# A nanobody against a secreted Pseudomonas protein

The surface this nanobody covers, on a secreted protein from Pseudomonas, is a patch of beta strands and neighboring loops. It mixes small, nonpolar and aromatic residues with several acidic side chains.

Target sequence: MKHQTLLISFLCCISLFANATDVPIKEGMSFVSARKALLQSGWKPNKTYSGEYGVENILMRKGFVEVESCSMGVQYCIFNYTKNNTCLGVGTVGEEIKDMRIYSWNFECPDVEQENLEK

Starting nanobody: QLQLVESGGGLVQAGGSMRLSCAASRNIDFYVMGWHRQAPGKQRELVAKIGFLGTDYADSVKGRFTISRDNTKNTVYLQMNSLKVEDTAVYYCAAYRLWSSLTYWGQGTQVTVSS

Co-folded model of the target and the binder:
Amino acid sequence: MKHQTLLISFLCCISLFANATDVPIKEGMSFVSARKALLQSGWKPNKTYSGEYGVENILMRKGFVEVESCSMGVQYCIFNYTKNNTCLGVGTVGEEIKDMRIYSWNFECPDVEQENLEK
Amino acid sequence: QLQLVESGGGLVQAGGSMRLSCAASRNIDFYVMGWHRQAPGKQRELVAKIGFLGTDYADSVKGRFTISRDNTKNTVYLQMNSLKVEDTAVYYCAAYRLWSSLTYWGQGTQVTVSS
């Protein structure tokens, strides 16, 4: 009888504990697809725009309340999301929602000056 | 808070070149970044800016200065060629967001152009 001793090597499973920095979007992805993936992953629109005019207001009326600002001319827009106290800013290029593509994203909160008392 | 630190200033002869750097403490992809300058006895003026739509320059520096950014380093550059004595100033890095009046400034770096 042969005794086979199986040496179980402990694979060091150093799982990178994913915090909320792993997002289901890529550069060049359609904004419609990216938004759907973000919402399905638990990201929520973060409303920061409060003006009455411009492309931003049109986008908000179409339900994209997460729009922060859009450039004039070649249209570049910023959309903001939140999840578990983490911010996500998403930059797009394109005139119409259907043509918008992801250009860049980062995990910076919008710089909104609020009169917050420390106490 | 976004912090900006300029470097690369100094003394240079007229006709020479110099490159300024501005290191940001956070991601700057969604900021319009700019270089301003203030000569002695004059008001601070915009020199160049870079944002979502590309670049823009003051008329006095067009064709001589180039603004650029390195997203991997959160750094903005000002390449200054064909320098003139009139370019002598303290150069400031600035950052602003399109919908906000909030502007962040660096401490400035001196550029001195000798004839």

All structures and binding outcomes here come from computation, with nothing measured in the laboratory. Numbering runs sequentially along each chain and follows no antibody scheme.

At the start, the binder's CDR1 loop lies against the strands and reaches target Glu108 and Asp111, CDR2 meets target Tyr76, and CDR3 reaches target Glu68. Every mutation is in the binder, and each mutant is made from and compared with the working design, the best one so far.

## The aromatic contacts and the Glu68 region

What happens when Phe30 goes to Pro and Phe52 to Tyr?

Predicted binding is weaker, and the starting design stays. Phe30 normally lies on target Ile78, Gly89, Val90, Gly91 and Asn106, while Phe52 rests against target Tyr76. The mutant cannot be placed reliably. Glycines leave room for a broad ring that proline cannot supply, a plausible cause, although the two mutations are not separated.

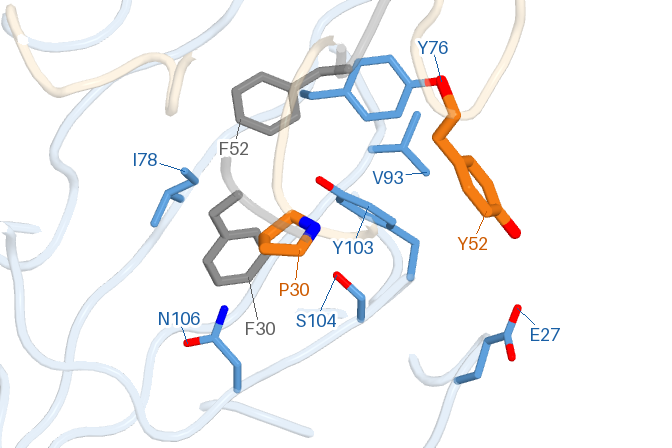
Phe30 to Pro and Phe52 to Tyr near target Tyr76, Ile78 and Asn106, with old side chains gray, new ones orange and target residues blue. These views use one predicted model apiece and draw its polar contacts as dashes; the description keeps to bonds found in a majority of the models.

How does a mutant with Arg26 to Lys, Arg97 to Lys and Ser100 to Pro compare?

It underperforms in silico. Beforehand, Arg26 forms a salt bridge with target Asp111 and Arg97 with target Glu68, while Ser100 has no lasting contact. Afterward, the binding arrangement is uncertain. Lysine keeps the charge without arginine's flat, hydrogen-bonding head, and proline restricts the backbone, but no single mutation can be blamed.

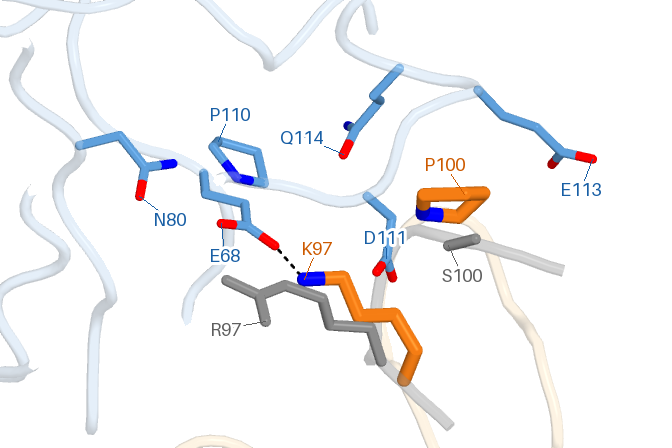
Arg97 to Lys and Ser100 to Pro, with target Glu68, Asn80 and Asp111.

What about Arg97 to Val alone?

This is a predicted loss. Valine is short and uncharged, so it cannot reproduce the salt bridge to target Glu68, and no dependable complex emerges. With only one mutation involved, the result suggests that arginine's reach and charge matter here.

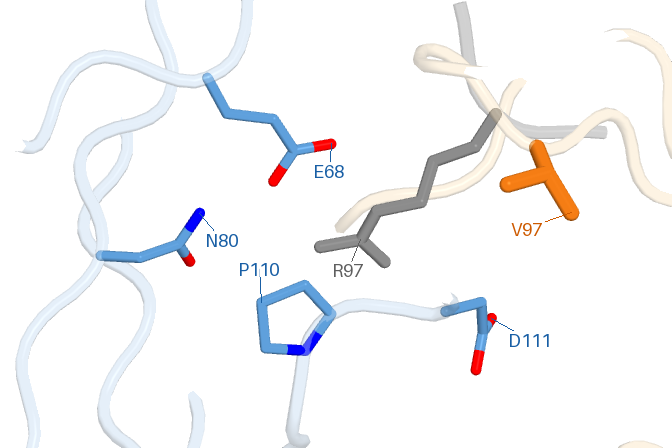
Arg97 to Val, laid onto the earlier design's pose, near target Glu68 and Asp111.

What follows from Phe52 to Tyr together with Trp99 to Ser?

The mutant is a better predicted binder and becomes the working design. Tyr52 sits against target Tyr76 as phenylalanine does. Trp99 only grazes target Ser69, and its replacement grazes Ser69 and Cys70, while binder Leu98 gains contact with target Ser71. Removing a bulky ring may let CDR3 settle closer, though the gain belongs to the pair.

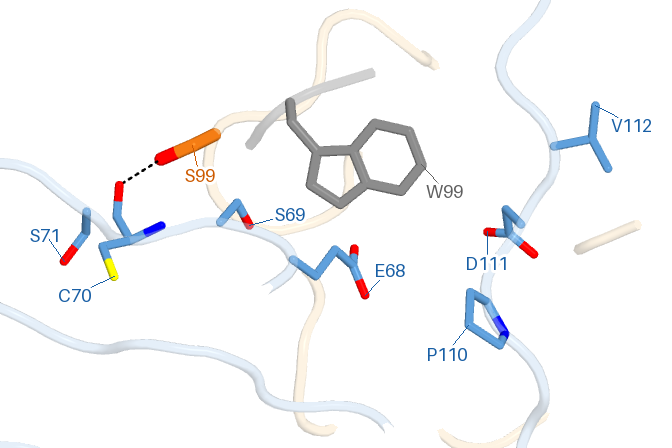
Trp99 to Ser beside target Glu68, Ser69, Cys70 and Ser71.

How do Tyr52 to Phe, Leu98 to Tyr and Leu102 to Ala fare together?

The combination is computed to be unfavorable. Leu98 nestles among target Cys70, Ser71, Tyr76, Cys77 and Ile78, whereas Tyr98 keeps only Ser71 and adds a backbone hydrogen bond to target Ser69. Phe52 adds target Tyr103 to its Tyr76 contact, and Ala102 loses leucine's faint contacts. A poorer fit at position 98 is one possible explanation.

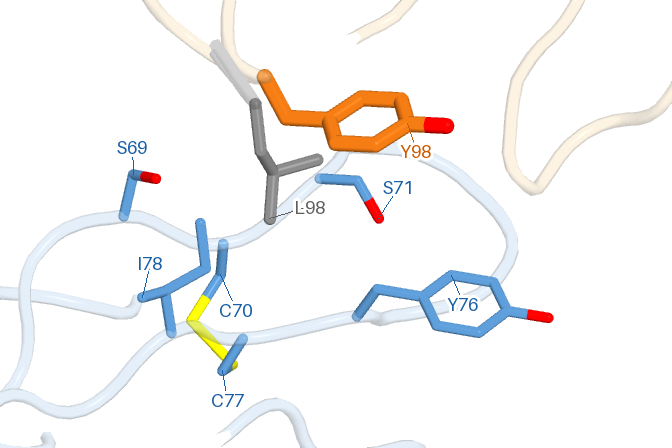
Leu98 to Tyr among target Ser69, Ser71, Tyr76 and Ile78.

## CDR1, the Ser104 strand and the acidic loop

What is the effect of Asp29 to Tyr, Leu98 to Val and Tyr104 to His?

The predicted loss is large. In the working design, Asp29 hydrogen-bonds to target Ser104, Leu98 fits between target Ser71 and Ile78, and binder Tyr104 hydrogen-bonds to target Asp111. The mutations alter all these sites at once, and the modelled complex is too uncertain to show which matters most.

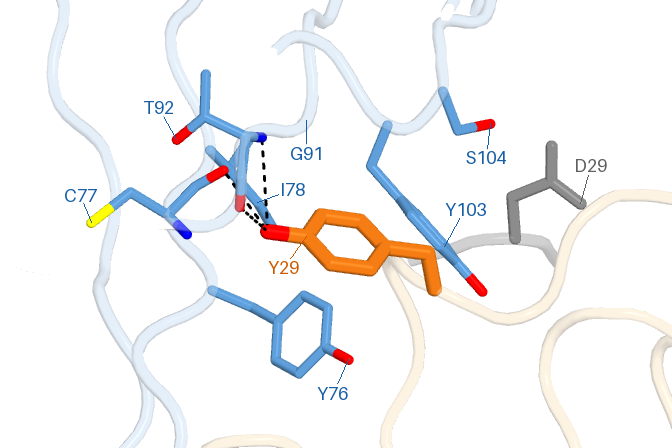
Asp29 to Tyr near target Tyr76, Tyr103 and Ser104.

What if Arg26 goes to Asp and Asn27 to Lys?

Predicted binding is much weaker. Arg26 pairs with target Glu108 and Asp111 and hydrogen-bonds to the backbone of target Cys109. Asn27 makes hydrogen bonds with target Asn106 and Glu108. The mutant has no trustworthy placement, but aspartate would probably be repelled by this acidic loop, and lysine may fail to reproduce asparagine's short-range bonds.

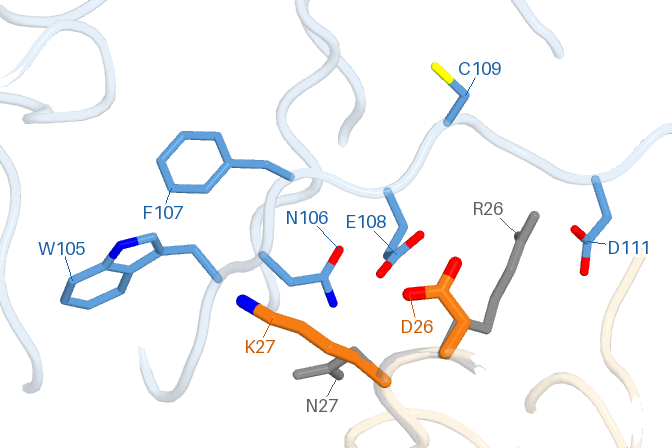
Arg26 to Asp and Asn27 to Lys, laid onto the earlier design's pose, with target Asn106, Glu108 and Asp111.

How does Arg26 to Lys perform alongside Asp29 to Gln?

This mutant is a far poorer predicted binder, and its position on the target is unresolved. Lysine retains the charge that Arg26 offers target Glu108 and Asp111. Glutamine lengthens and neutralizes the side chain that bonds to target Ser104. Either mutation, or their combination, could be responsible on this evidence.

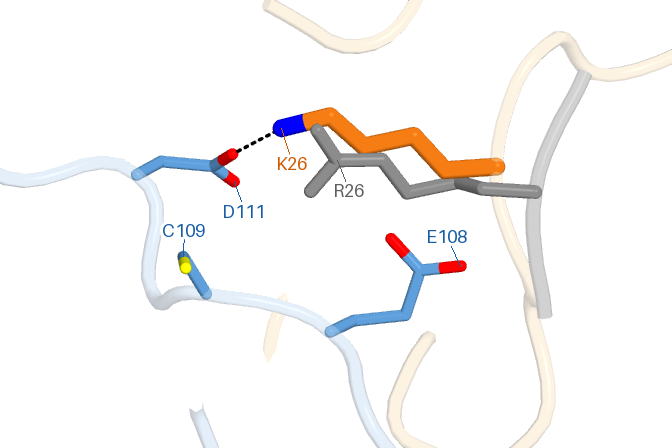
Arg26 to Lys beside target Glu108, Cys109 and Asp111.

And Asp29 to Ile with Leu102 to Arg?

The pair is computed to be strongly unfavorable, leaving the working design unchanged. Isoleucine's side chain cannot hydrogen-bond to target Ser104, and arginine puts a charge where Leu102 only skims the target's C-terminal stretch. No reliable new contacts can be read. Every Asp29 mutant so far does badly, which casts suspicion on that position, but each carries other mutations.

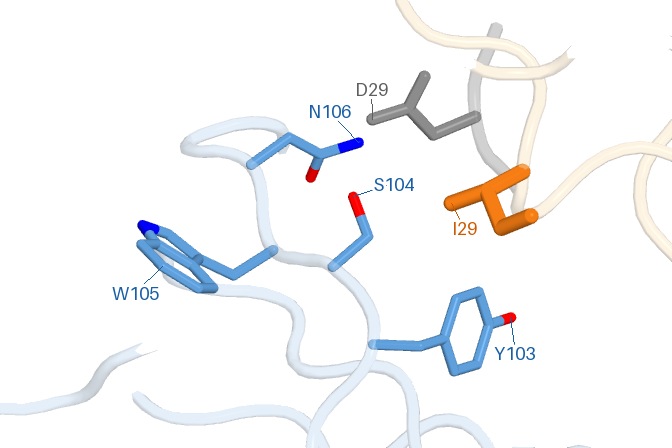
Asp29 to Ile next to target Tyr103, Ser104, Trp105 and Asn106.

## The Ser71 region and the target's C-terminal stretch

What comes of Gly51 to Tyr, Tyr52 to Phe and Leu102 to Phe?

The result is a large predicted gain, and all three mutations enter the working design. Phe102 trades leucine's glancing contacts for packing against target Leu117, a suitable nonpolar partner. Position 52 stays on target Tyr76, and position 51 has no stable contact before or after. Elsewhere, binder Phe30 gains target Tyr76 and binder Leu53 gains target Tyr103, while binder Asp29 and Phe30 both leave target Ser104. Better nonpolar packing may explain the gain, but credit cannot be divided.

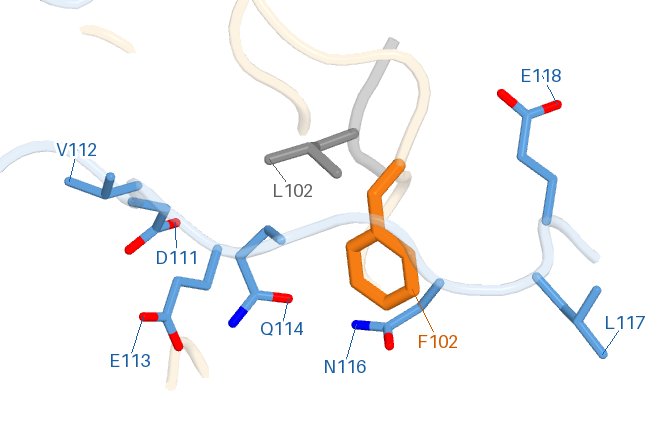
Leu102 to Phe with target Asp111, Gln114 and Leu117.

Where do Arg26 to Lys, Leu98 to Tyr and Ser101 to Asp lead?

They lead to much weaker predicted binding. Lys26 keeps the salt bridge to target Asp111 but leaves Glu108. Tyr98 extends beyond target Ser71 to Cys70, Tyr76 and Ile78 and hydrogen-bonds to target Tyr103, while Asp101 makes no lasting contact. The binder shifts, however, pulling its Phe30 off target Tyr76 and its Leu53 off target Val74 and Tyr103. The local additions may come at the expense of the overall fit.

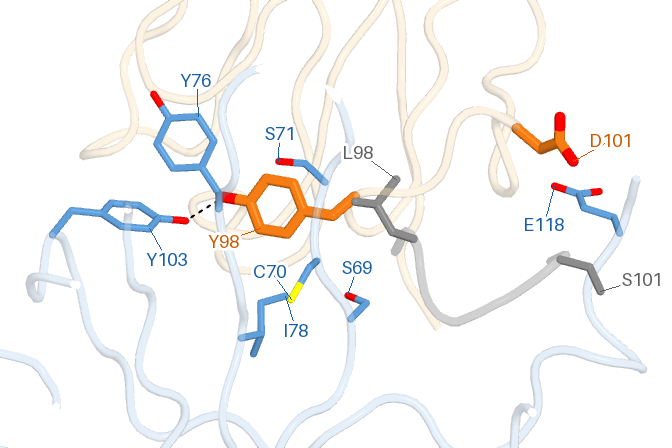
Leu98 to Tyr and Ser101 to Asp, with target Ser71, Tyr76, Tyr103 and Glu118.

What does Leu98 to Phe do by itself?

It underperforms by a wide margin in silico. The ring adds target Tyr76 and Ile78 to leucine's contact with Ser71. Meanwhile binder Phe30 loses target Tyr76 and Asn106, binder Leu53 loses target Tyr103, and CDR1 returns to target Ser104. This isolated mutation suggests that an aromatic ring at position 98 competes for surface the other loops use.

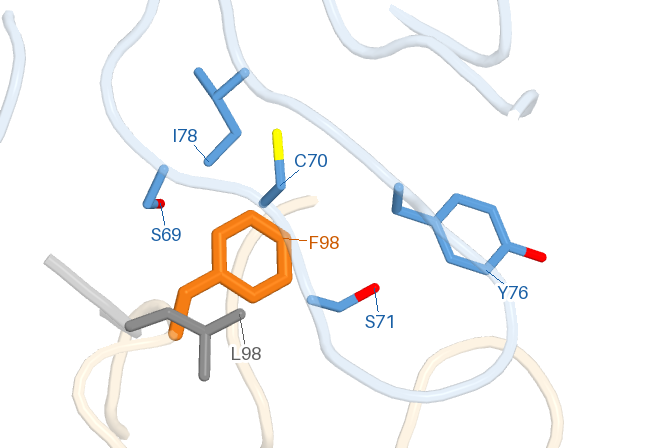
Leu98 to Phe among target Ser71, Tyr76 and Ile78.

What does Arg26 to Lys do by itself?

Predicted binding is about the same, and the working design keeps arginine. Lysine still lies against target Glu108 but lacks the salt bridge to target Asp111. A positive charge near the acidic loop may be enough. The earlier losses involving Lys26 therefore probably owe more to the accompanying mutations.

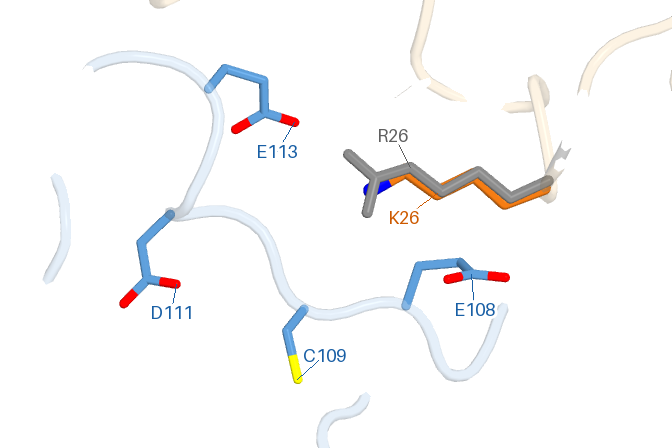
Arg26 to Lys near target Glu108, Asp111 and Glu113.

## CDR2 and CDR3 around Val74, Tyr76 and Asp111

How does Gly54 to Asp affect the design?

The mutant outperforms the working design in silico and replaces it. Glycine has no stable contact, whereas Asp54 rests against target Val74. Binder Tyr51 also gains target Ser71, and binder Phe52 gains target Tyr103, although binder Phe30 leaves target Tyr76 and binder Leu53 leaves Val74. No salt bridge appears, so the benefit may come from the shape of CDR2 more than from charge.

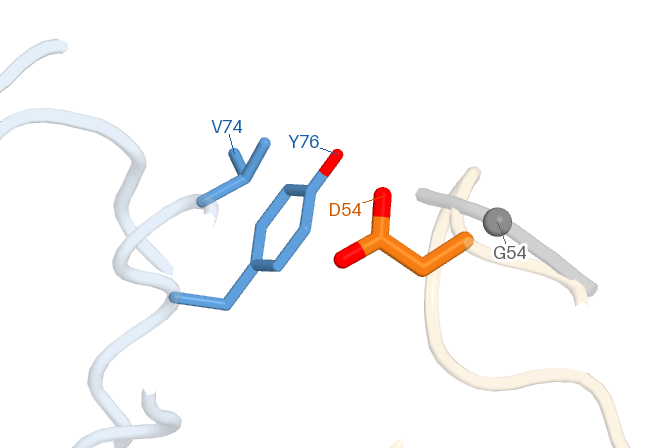
Gly54 to Asp beside target Val74 and Tyr76.

What happens with Tyr51 to His, Leu53 to Phe and Arg97 to Asn?

A large predicted loss follows. His51 merely brushes target Ser71, where tyrosine packs, and position 53 moves from target Tyr103 to Tyr76. Asn97 hydrogen-bonds to target Asp111 but gives up the salt bridge with target Glu68. That echoes Arg97 to Val, though the CDR2 mutations may contribute too.

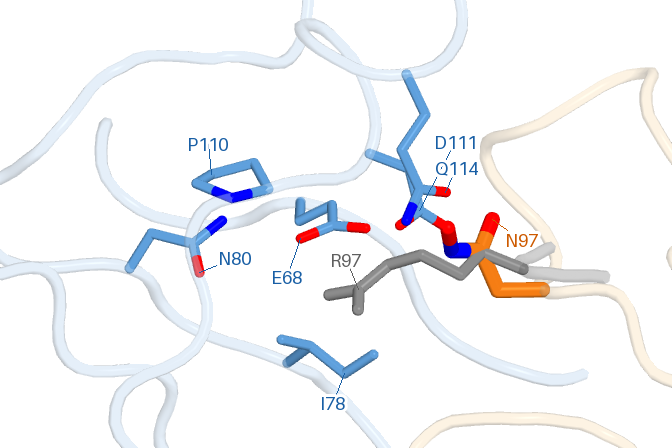
Arg97 to Asn with target Glu68, Asn80 and Asp111.

What if Leu53 goes to Gly and Asp54 to Ala?

There is essentially no predicted change, so Leu53 and Asp54 stay. Gly53 exchanges leucine's packing against target Tyr103 for backbone hydrogen bonds to target Tyr76 and Tyr103. Ala54 loses target Val74, while binder Phe52 gains target Ile78. The new contacts may offset the lost ones, suggesting that this turn has more than one way to fit.

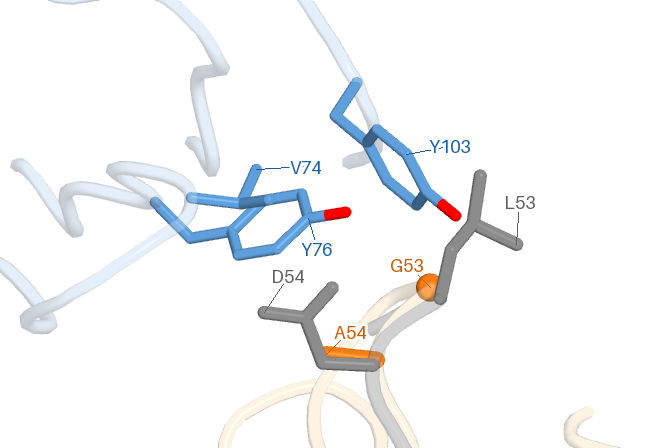
Leu53 to Gly and Asp54 to Ala near target Val74, Tyr76 and Tyr103.

How do Phe52 to Leu and Ser99 to Gln compare with the working design?

They make a much poorer predicted binder. Leu52 keeps target Tyr76 and Tyr103 but loses the ring's contact with Gly91. Ser99 hydrogen-bonds to target Glu68, whereas the longer Gln99 bonds to target Glu56 and lies against Tyr49 and Ser69. Binder Leu53 also loses target Tyr103. Reduced aromatic packing, a redirected CDR3 or both could account for the result.

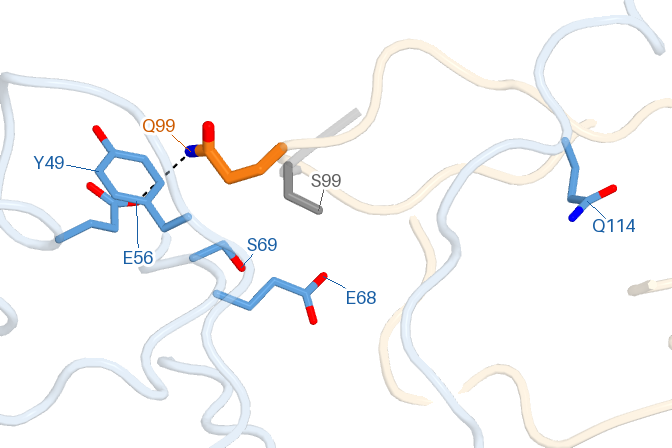
Ser99 to Gln with target Tyr49, Glu56, Glu68 and Ser69.

What is the effect of Tyr104 to Thr?

The mutation is computed to be roughly neutral and is not kept. Binder Tyr104 now only grazes target Asp111, and threonine makes no lasting contact. Binder Tyr31 stops packing against Asp111 without an evident cost. Position 104 appears peripheral in this design.

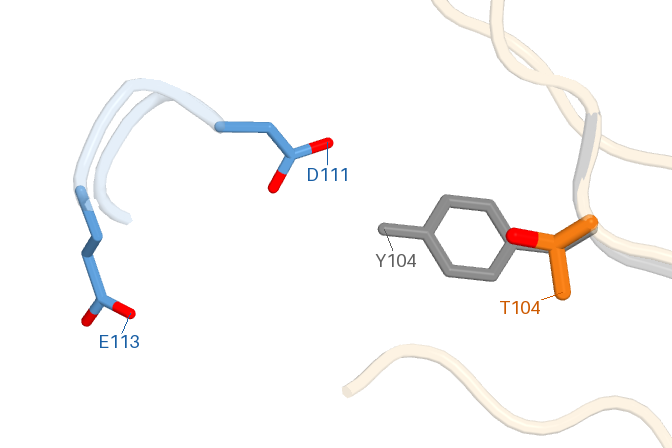
Tyr104 to Thr near target Asp111 and Glu113.

## The whole interface

The best design overall is the one produced by Gly54 to Asp: QLQLVESGGGLVQAGGSMRLSCAASRNIDFYVMGWHRQAPGKQRELVAKIYFLDTDYADSVKGRFTISRDNTKNTVYLQMNSLKVEDTAVYYCAAYRLSSSFTYWGQGTQVTVSS

It is a far better predicted binder than the start, and its interface is modelled with confidence. It carries Gly51 to Tyr, Gly54 to Asp, Trp99 to Ser and Leu102 to Phe, with position 52 back at phenylalanine.

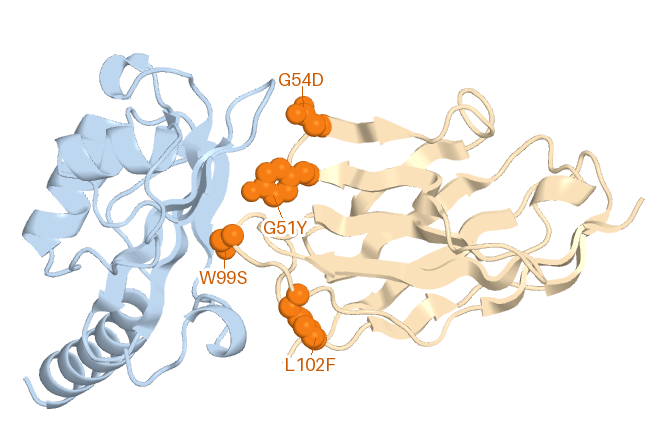
The final complex, with the target pale blue, the binder pale orange and side chains that differ from the start as orange spheres.

The predictions favor a binder with aromatic rings on the strands and positive charges beside the acidic residues. Phe30 covers target Ile78 and Gly89 through Gly91, and Phe52 meets target Tyr76 and Tyr103. Arg97 pairs with target Glu68, and either arginine or lysine at position 26 suits the loop around target Glu108. Hydrogen bonds run from Asn27 to target Asn106, from Tyr31 to target Asp111, and from the small Ser99 to target Glu68.

They also favor Asp54 over glycine beside target Val74, and leucine at position 98 beside target Ser71. Tyr51 and Phe102 are supported only as part of a group, and Phe102 is not among the final design's steady contacts. The turn at binder positions 53 and 54 allows some variation, as does position 104.

The clearest things to avoid, according to the predictions, are an aromatic ring at position 98 and the loss of Arg97. Combined mutants also argue, less directly, against an acid at position 26, proline at position 30 and replacing Asp29, even though its hydrogen bond to target Ser104 appears dispensable. Extra contacts at one position are worth weighing against what they displace in the other loops.